# Fitting a Nanobody to a Mixed Aromatic and Charged Surface

A protein surface that mixes greasy, aromatic and charged groups poses a awkward chemical problem. Tryptophan and leucine side chains reward a binder that covers them and excludes water, whereas neighbouring acidic and basic groups demand partners of suitable charge or polarity. The target here, the RyR domain-containing protein from Adlercreutzia, presented such a surface to a nanobody, a single-domain antibody that binds through loops called CDRs. Every structure and outcome below was computed: a structure prediction model's own rating of the interface, not a laboratory measurement, decided how each mutant ranked.

Target sequence: MLPFSYSCAAFTASEVECLAILEHRRWLRERQHAGWRYGVMKDVATKRSPYLVPWEELPDRAKEWNRSAVRSIPSLLASVNLAVVK

Starting nanobody sequence: DVQLVESGGGLVQAGGSLRVSCAASGRTSSILASGWFRQAPGKEREFVAAIASPYDDEYYADSVKGRFTISRDSAKNTVYLQMNSLKPEDTAVYYCAASKYYLYSLISRAGVYNYWGQGTQVTVSS

Structure prediction before any mutation:
Amino acid sequence: MLPFSYSCAAFTASEVECLAILEHRRWLRERQHAGWRYGVMKDVATKRSPYLVPWEELPDRAKEWNRSAVRSIPSLLASVNLAVVK
Amino acid sequence: DVQLVESGGGLVQAGGSLRVSCAASGRTSSILASGWFRQAPGKEREFVAAIASPYDDEYYADSVKGRFTISRDSAKNTVYLQMNSLKPEDTAVYYCAASKYYLYSLISRAGVYNYWGQGTQVTVSS
Repeated sequence: MLPFSYSCAAFTASEVECLAILEHRRWLRERQHAGWRYGVMKDVATKRSPYLVPWEELPDRAKEWNRSAVRSIPSLLASVNLAVVK
Repeated sequence: DVQLVESGGGLVQAGGSLRVSCAASGRTSSILASGWFRQAPGKEREFVAAIASPYDDEYYADSVKGRFTISRDSAKNTVYLQMNSLKPEDTAVYYCAASKYYLYSLISRAGVYNYWGQGTQVTVSS
């Protein structure tokens, strides 16, 4: 296991990929508990989302949205005086 | 490097509707969340609504749920707040805000928003 160190800069590409998949799975669980189900088009009134699919079925653009969200986490933590320890 | 400009504020009767808009310019590709806050005279600024990457999930303060709808037009770099069934207590200056952070559980915290507009006045008369 590599030693932990403080870093506000970035996750590695491998870390980003793993965390993006985990974040999507977290989002799926949260949406389903809130009564959301798959639908061809997003519809808030009927709680439908086209993104309520497994990671493997996400379009590449949506996968990249998750990766971008994960990449922003170290900076967000730094803004509240926290850091990612690896 | 991001500028936000609100528009669409004004005077409206109770029960009426109003839409405010927030146009973003500059490095808008860095924006991961956009939201609306409001501040009435003598009160603290409060969260109203937000829309966030990656799926444009919508978040609302309890006081506006079912009455207000946030939406985004990414082609125009514009975020809208449709306000229906307006009440006198909705009277406030409405501020557009944007964040370069993924905010999930922090979405309602003003301190994690990097960019702010100048505000637009919404007045709801009885």

Residues are numbered sequentially along each chain. In the starting model, the binder's CDR2 faced the target's Trp27, Lys42 and Trp65. Its Tyr55 hydrogen-bonded to His24 and Asn66, Asp57 bonded to Trp27, and Glu58 formed a salt bridge with Lys42. The binder's CDR3 lay largely along the target's Ser75, Leu76 and Ser79. This design was the first incumbent, the standard against which the next mutant was judged.

## 1. Lysine in place of Tyr104

Against the target, the mutant with lysine in place of Tyr104 was predicted to perform on par with the incumbent, which was retained. In CDR3, Tyr104 had rested on the target's Arg26. Lysine gave up that aromatic contact and brought a second positive charge near the arginine. Since neither change cost anything overall, the Arg26 contact probably contributed little.

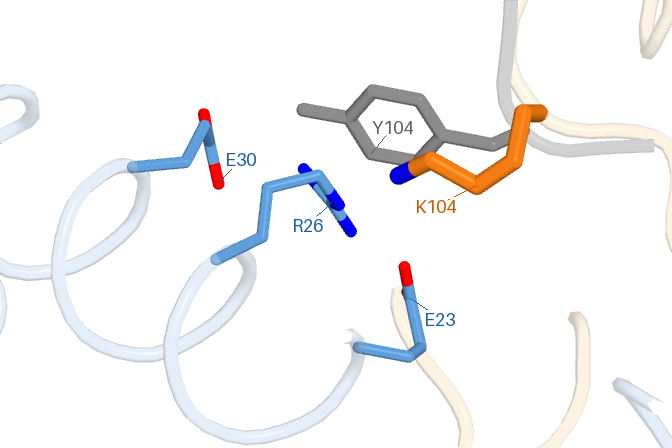
Close-up of lysine in place of Tyr104, with the old side chain in gray, the new one in orange and the target's Glu23, Arg26 and Glu30 in blue. The close-ups each come from a single predicted structure, whose polar contacts are dashed; some don't hold up in repeat predictions, and the text doesn't count them.

## 2. Glycine in place of Tyr101

According to the structural model, glycine in place of Tyr101 greatly increased predicted binding to the target, and this mutant became the incumbent. The CDR3 tyrosine had lain against the target's Ser75, Leu76 and Ser79; glycine kept only slight contact with Ser72 and Leu76. Elsewhere, the binder's Leu103 lost its contact with Leu76, but the backbone of Gly111 gained a hydrogen bond to Ser79. A plausible inference is that removing the bulky ring let the loop settle better.

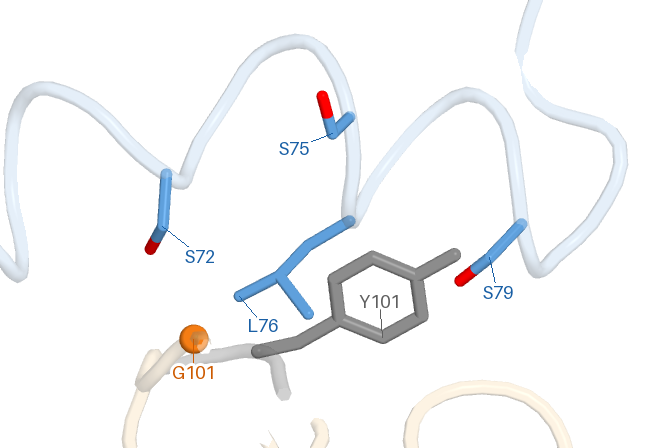
Close-up of glycine in place of Tyr101, with the target's Ser72, Ser75, Leu76 and Ser79.

## 3. Arginine in place of Lys100

In essence, arginine in place of Lys100 was predicted to push binding nowhere, and the incumbent stood. Both side chains, at the edge of the CDR3 contact, only grazed the target's Ser72. Both are also long and positively charged, so a swap that altered neither charge nor contact would be expected to matter little.

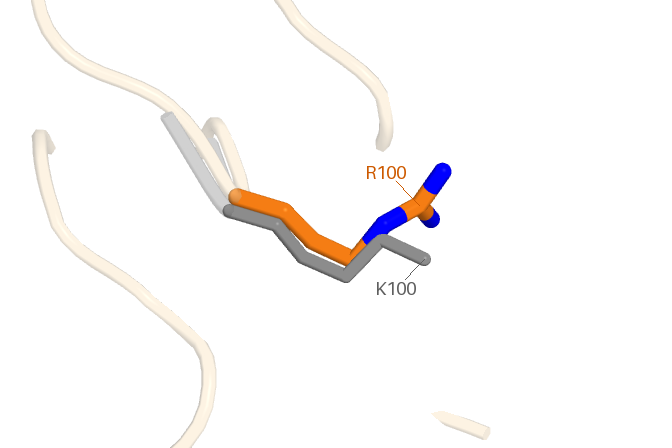
Close-up of arginine in place of Lys100, where no target residue is close enough to be drawn.

## 4. Histidine in place of Gly101, phenylalanine in place of Leu103

Bearing histidine in place of Gly101 and phenylalanine in place of Leu103, the binder was predicted to bind the target far less strongly, so neither substitution was kept. His101 gained a hydrogen bond to the target's Ser75 and contact with Leu76, while Phe103 still rested on Ile73, as leucine had. The backbone bond from the binder's Gly111 to Ser79 disappeared. Added bulk in CDR3 may have disturbed the loop, but the pair was not separated, so neither substitution can be blamed alone.

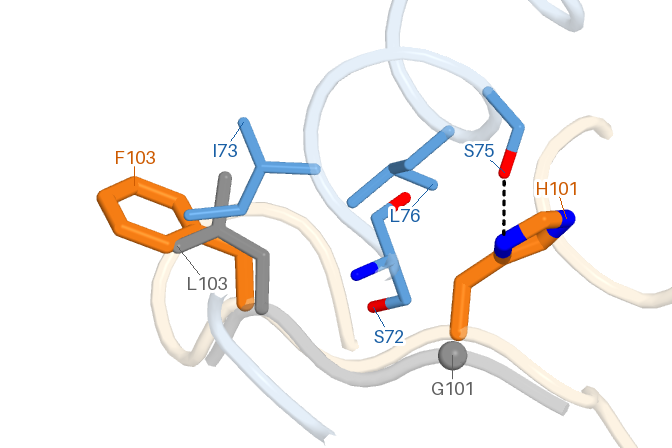
Close-up of histidine in place of Gly101 and phenylalanine in place of Leu103, with the target's Ser72, Ile73, Ser75 and Leu76.

## 5. Isoleucine in place of Pro54, tryptophan in place of Lys100

Against the target, the mutant with isoleucine in place of Pro54 and tryptophan in place of Lys100 was predicted to perform on par with the incumbent, which remained in place. In CDR2, Pro54 had touched the target's Ala62 and Trp65; Ile54 touched Trp65 and Asn66 instead. In CDR3, Trp100 made new contacts with Ser72 and Ser75. One greasy residue replaced another at position 54, which may explain little change there, though opposing effects from the two substitutions cannot be excluded.

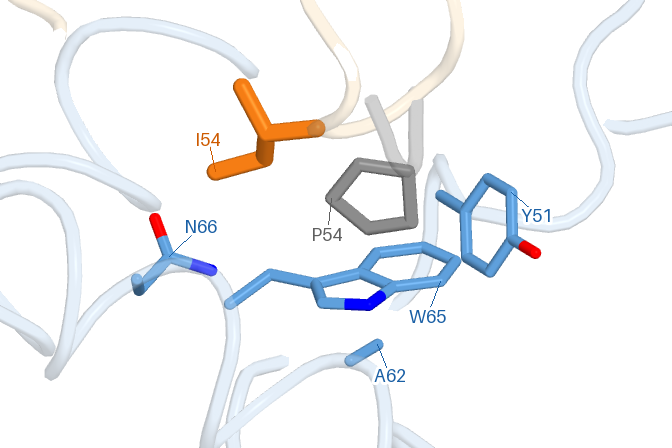
Close-up of isoleucine in place of Pro54, with the target's Tyr51, Ala62, Trp65 and Asn66.

## 6. Tyrosine in place of Gly111

According to the structural model, tyrosine in place of Gly111 sharply decreased predicted binding to the target, and the substitution was dropped. Gly111, late in CDR3, had offered a backbone hydrogen bond to the target's Ser79. Tyr111 lost it and lay against Val80. Nearby, the binder's Tyr102 lost Ala69 and Leu106 lost Leu76, although Tyr55 gained His24 and Leu103 gained Leu76. The likeliest reason is size: a large ring replaced no side chain at all.

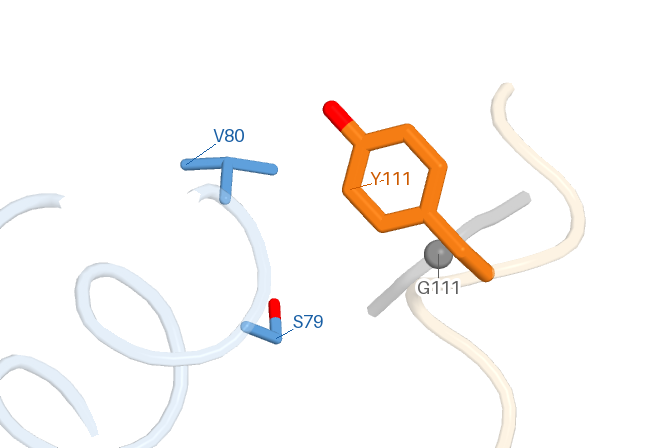
Close-up of tyrosine in place of Gly111, with the target's Ser79 and Val80.

## 7. Isoleucine in place of Leu32

In essence, isoleucine in place of Leu32 was predicted to push binding steeply downward, and the incumbent kept its leucine. This CDR1 residue had rested on the target's Ser68 and Ala69; isoleucine touched Trp65 and Ser68. The two side chains are equally greasy and the same size, differing only in where they branch. The contacts do not explain so large a fall.

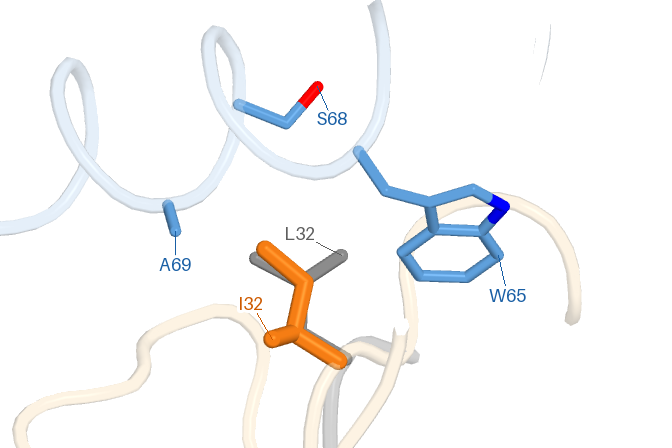
Close-up of isoleucine in place of Leu32, with the target's Trp65, Ser68 and Ala69.

## 8. Arginine in place of Ser53, alanine in place of Gly111

Bearing arginine in place of Ser53 and alanine in place of Gly111, the binder was predicted to bind the target more strongly, and both substitutions were carried forward. In CDR2, the backbone of Ser53 had hydrogen-bonded to the target's Trp65; Arg53 instead laid its side chain against that tryptophan. Ala111 lost the backbone bond to Ser79, keeping only slight contact with Ser79 and Val80. The binder's Tyr55 also gained contact with His24. Arginine's long side chain offers more surface to an aromatic residue than serine's, a possible source of the gain, but the two substitutions were never tested apart.

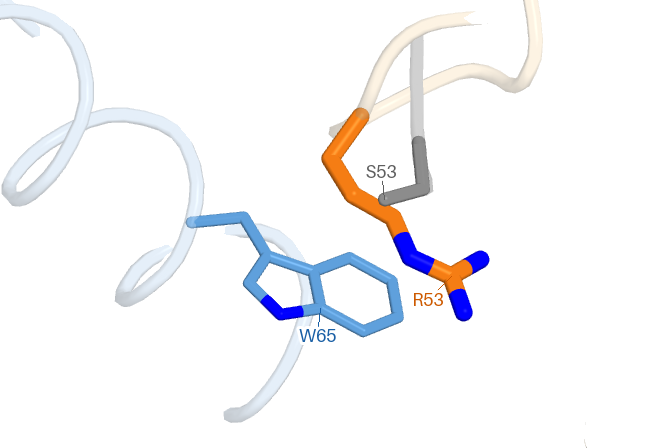
Close-up of arginine in place of Ser53, with the target's Trp65.

## 9. Isoleucine in place of Ala111

Against the target, the mutant with isoleucine in place of Ala111 was predicted to perform far worse than the incumbent, which kept its alanine. Ala111 had brushed the target's Ser79 and Val80, but Ile111 held no steady contact, and the binder's Leu106 lost its hold on Val80. Isoleucine's extra bulk is the likely fault, since it is greasy like alanine but much larger.

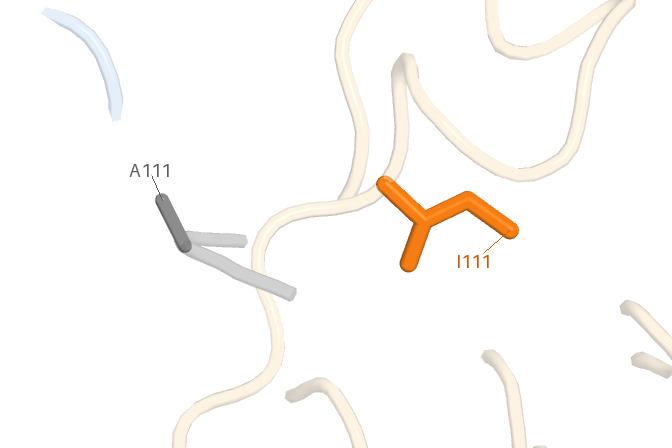
Close-up of isoleucine in place of Ala111, with the old binder laid onto the new pose and no target residue close enough to be drawn.

## 10. Lysine in place of Pro54

According to the structural model, lysine in place of Pro54 greatly increased predicted binding to the target, and this mutant became the incumbent. Pro54 had touched only the target's Trp65. Lys54 kept that contact, added Glu23 and Asn66, and formed a salt bridge with Glu23, despite lying near the like-charged Arg26. The binder's Tyr55 gained contact with Trp65, while Leu32 lost Ala69. The attraction between lysine's positive charge and the glutamate's negative one is the plainest likely reason.

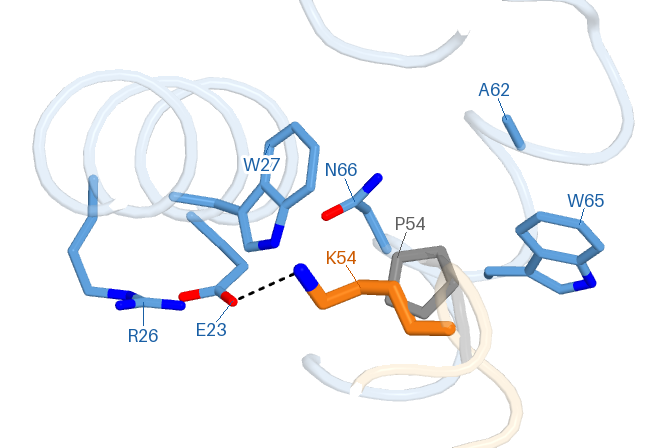
Close-up of lysine in place of Pro54, with the target's Glu23, Arg26, Trp27, Ala62, Trp65 and Asn66.

## 11. Isoleucine in place of Asp57

In essence, isoleucine in place of Asp57 was predicted to push binding nowhere, and aspartate stayed. In CDR2, Asp57 had both hydrogen-bonded to the target's Trp27 and rested against it. Isoleucine lost the bond but kept the contact. Greasy contact with the tryptophan may have made up for the lost polar interaction.

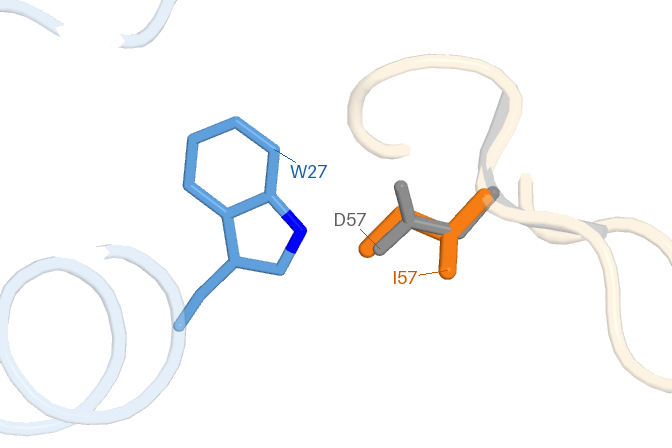
Close-up of isoleucine in place of Asp57, with the target's Trp27.

## 12. Tyrosine in place of Lys54, phenylalanine in place of Gly101

Bearing tyrosine in place of Lys54 and phenylalanine in place of Gly101, the binder was predicted to bind the target far less strongly, and the incumbent was unchanged. Tyr54 hydrogen-bonded to the target's Glu23 and Asn66 and touched Trp27 and Trp65, but could not supply lysine's positive charge to Glu23. Phe101 lay against Ser75 and Leu76, and the binder's Leu103 exchanged Ile73 for Leu76. Lost charge pairing and added CDR3 bulk could each have contributed; the mutant does not show which mattered.

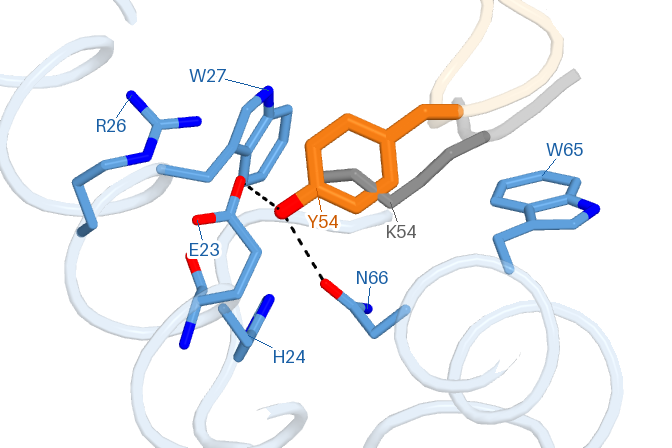
Close-up of tyrosine in place of Lys54, with the target's Glu23, His24, Arg26, Trp27, Trp65 and Asn66.

## 13. Tyrosine in place of Asp56

Against the target, the mutant with tyrosine in place of Asp56 was predicted to perform on par with the incumbent, which was retained. The CDR2 backbone at this position hydrogen-bonded to the target's Lys42 both before and after. Tyr56 also touched Trp65, and the binder's Tyr55 gained Leu58. The unchanged backbone bond probably mattered more than the side chain.

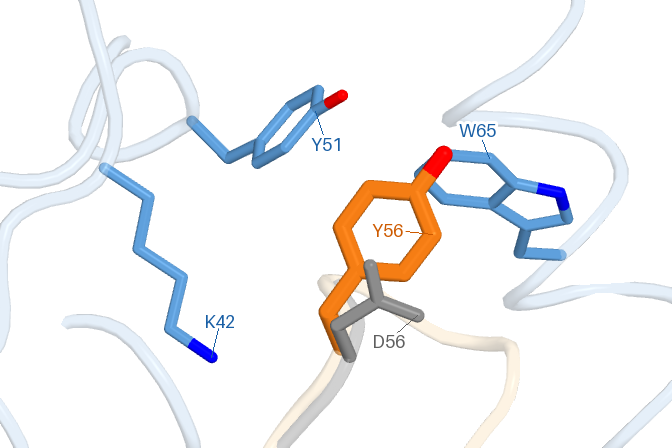
Close-up of tyrosine in place of Asp56, with the target's Lys42, Tyr51 and Trp65.

## 14. Alanine in place of Tyr55

According to the structural model, alanine in place of Tyr55 decreased predicted binding to the target, and tyrosine was kept. Tyr55, in CDR2, had hydrogen-bonded to the target's His24 and Asn66 and touched His24, Trp27, Tyr51 and Trp65. Alanine kept only Trp27, adding a backbone bond to Lys42. Elsewhere, the binder's Glu58 lost its salt bridge with Lys42. The small side chain probably left too much of the aromatic surface uncovered.

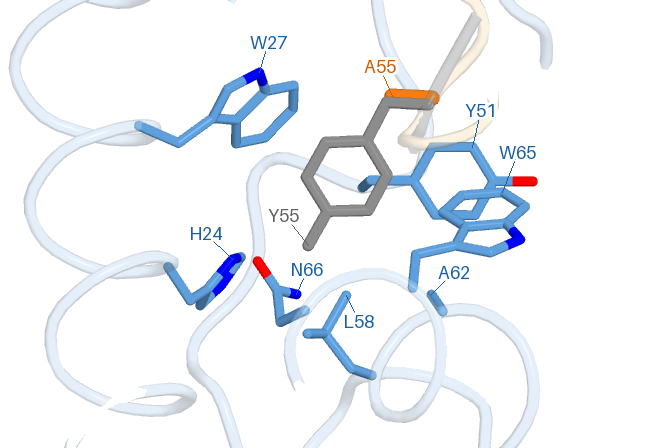
Close-up of alanine in place of Tyr55, with the target's His24, Trp27, Tyr51, Leu58, Ala62, Trp65 and Asn66.

## 15. Serine in place of Leu103

In essence, serine in place of Leu103 was predicted to push binding nowhere, and leucine stayed in the incumbent. This CDR3 leucine had rested on the target's Ile73; serine, smaller and polar, only grazed Leu76. The greasy contact with Ile73 therefore seems to have contributed little.

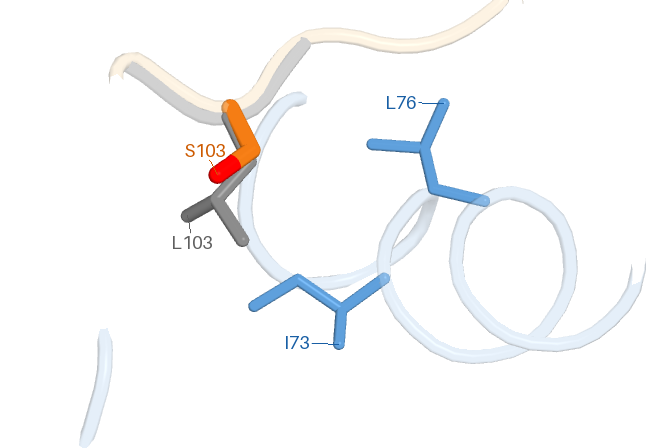
Close-up of serine in place of Leu103, with the target's Ile73 and Leu76.

## 16. Arginine in place of Tyr55

Bearing arginine in place of Tyr55, the binder was predicted to bind the target far less strongly, and the incumbent held. Arg55 still touched the target's Trp27 and Tyr51 but lost both hydrogen bonds and the contacts with His24 and Trp65. The binder's Arg53 also lost Trp65, and Lys54 lost its contact with Glu23. Arginine has length and charge but no aromatic ring, which probably made it a poor substitute here.

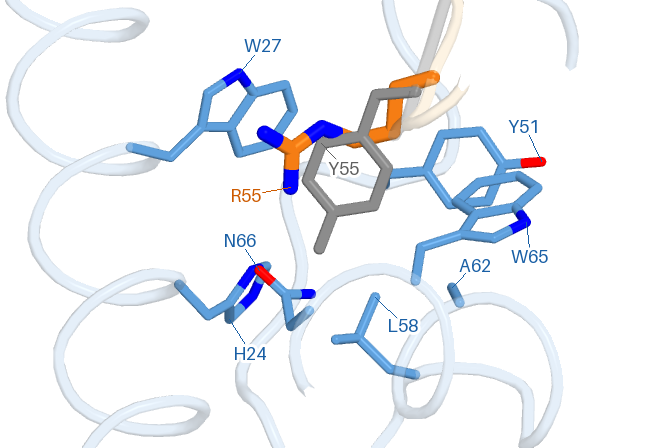
Close-up of arginine in place of Tyr55, with the target's His24, Trp27, Tyr51, Leu58, Ala62, Trp65 and Asn66.

## The final design and what this target wants

The best design carried arginine at 53, lysine at 54, glycine at 101 and alanine at 111, and was predicted to bind far better than the starting nanobody.

Final nanobody sequence: DVQLVESGGGLVQAGGSLRVSCAASGRTSSILASGWFRQAPGKEREFVAAIARKYDDEYYADSVKGRFTISRDSAKNTVYLQMNSLKPEDTAVYYCAASKGYLYSLISRAAVYNYWGQGTQVTVSS

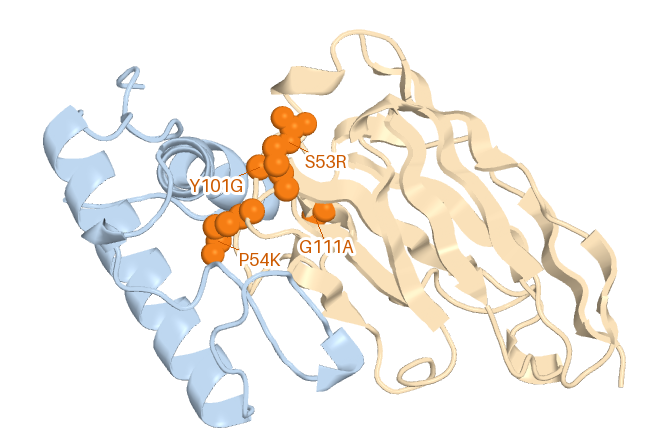
The whole final complex, with the target in pale blue, the binder in pale orange and the side chains that differ from the start as orange spheres.

The predictions favoured a CDR2 that met aromatic and acidic groups together. Position 55 wanted tyrosine, which could cover the target's Trp27 and Trp65 while hydrogen-bonding to His24 and Asn66; alanine and arginine both fell short. Position 54 wanted lysine, opposite Glu23. Tyrosine there coincided with a large loss, but alongside a second substitution. Arginine at 53 suited Trp65, though its benefit was never separated from that of Ala111.

In CDR3, the predictions favoured little bulk at two positions. Glycine at 101 clearly outdid tyrosine, while histidine and phenylalanine appeared only in losing pairs. Position 111 accepted glycine or alanine, but tyrosine and isoleucine were costly. In CDR1, leucine at 32 was worth keeping, even though its contacts do not show why isoleucine failed.

Other positions were more forgiving. Tyr104 tolerated lysine, Lys100 arginine, Asp57 isoleucine, Asp56 tyrosine and Leu103 serine, each without a predicted change. The broader lesson is to avoid judging a substitution by how many contacts it adds: here, the predictions favoured matched charge, a well-placed aromatic residue and a CDR3 free of excess bulk.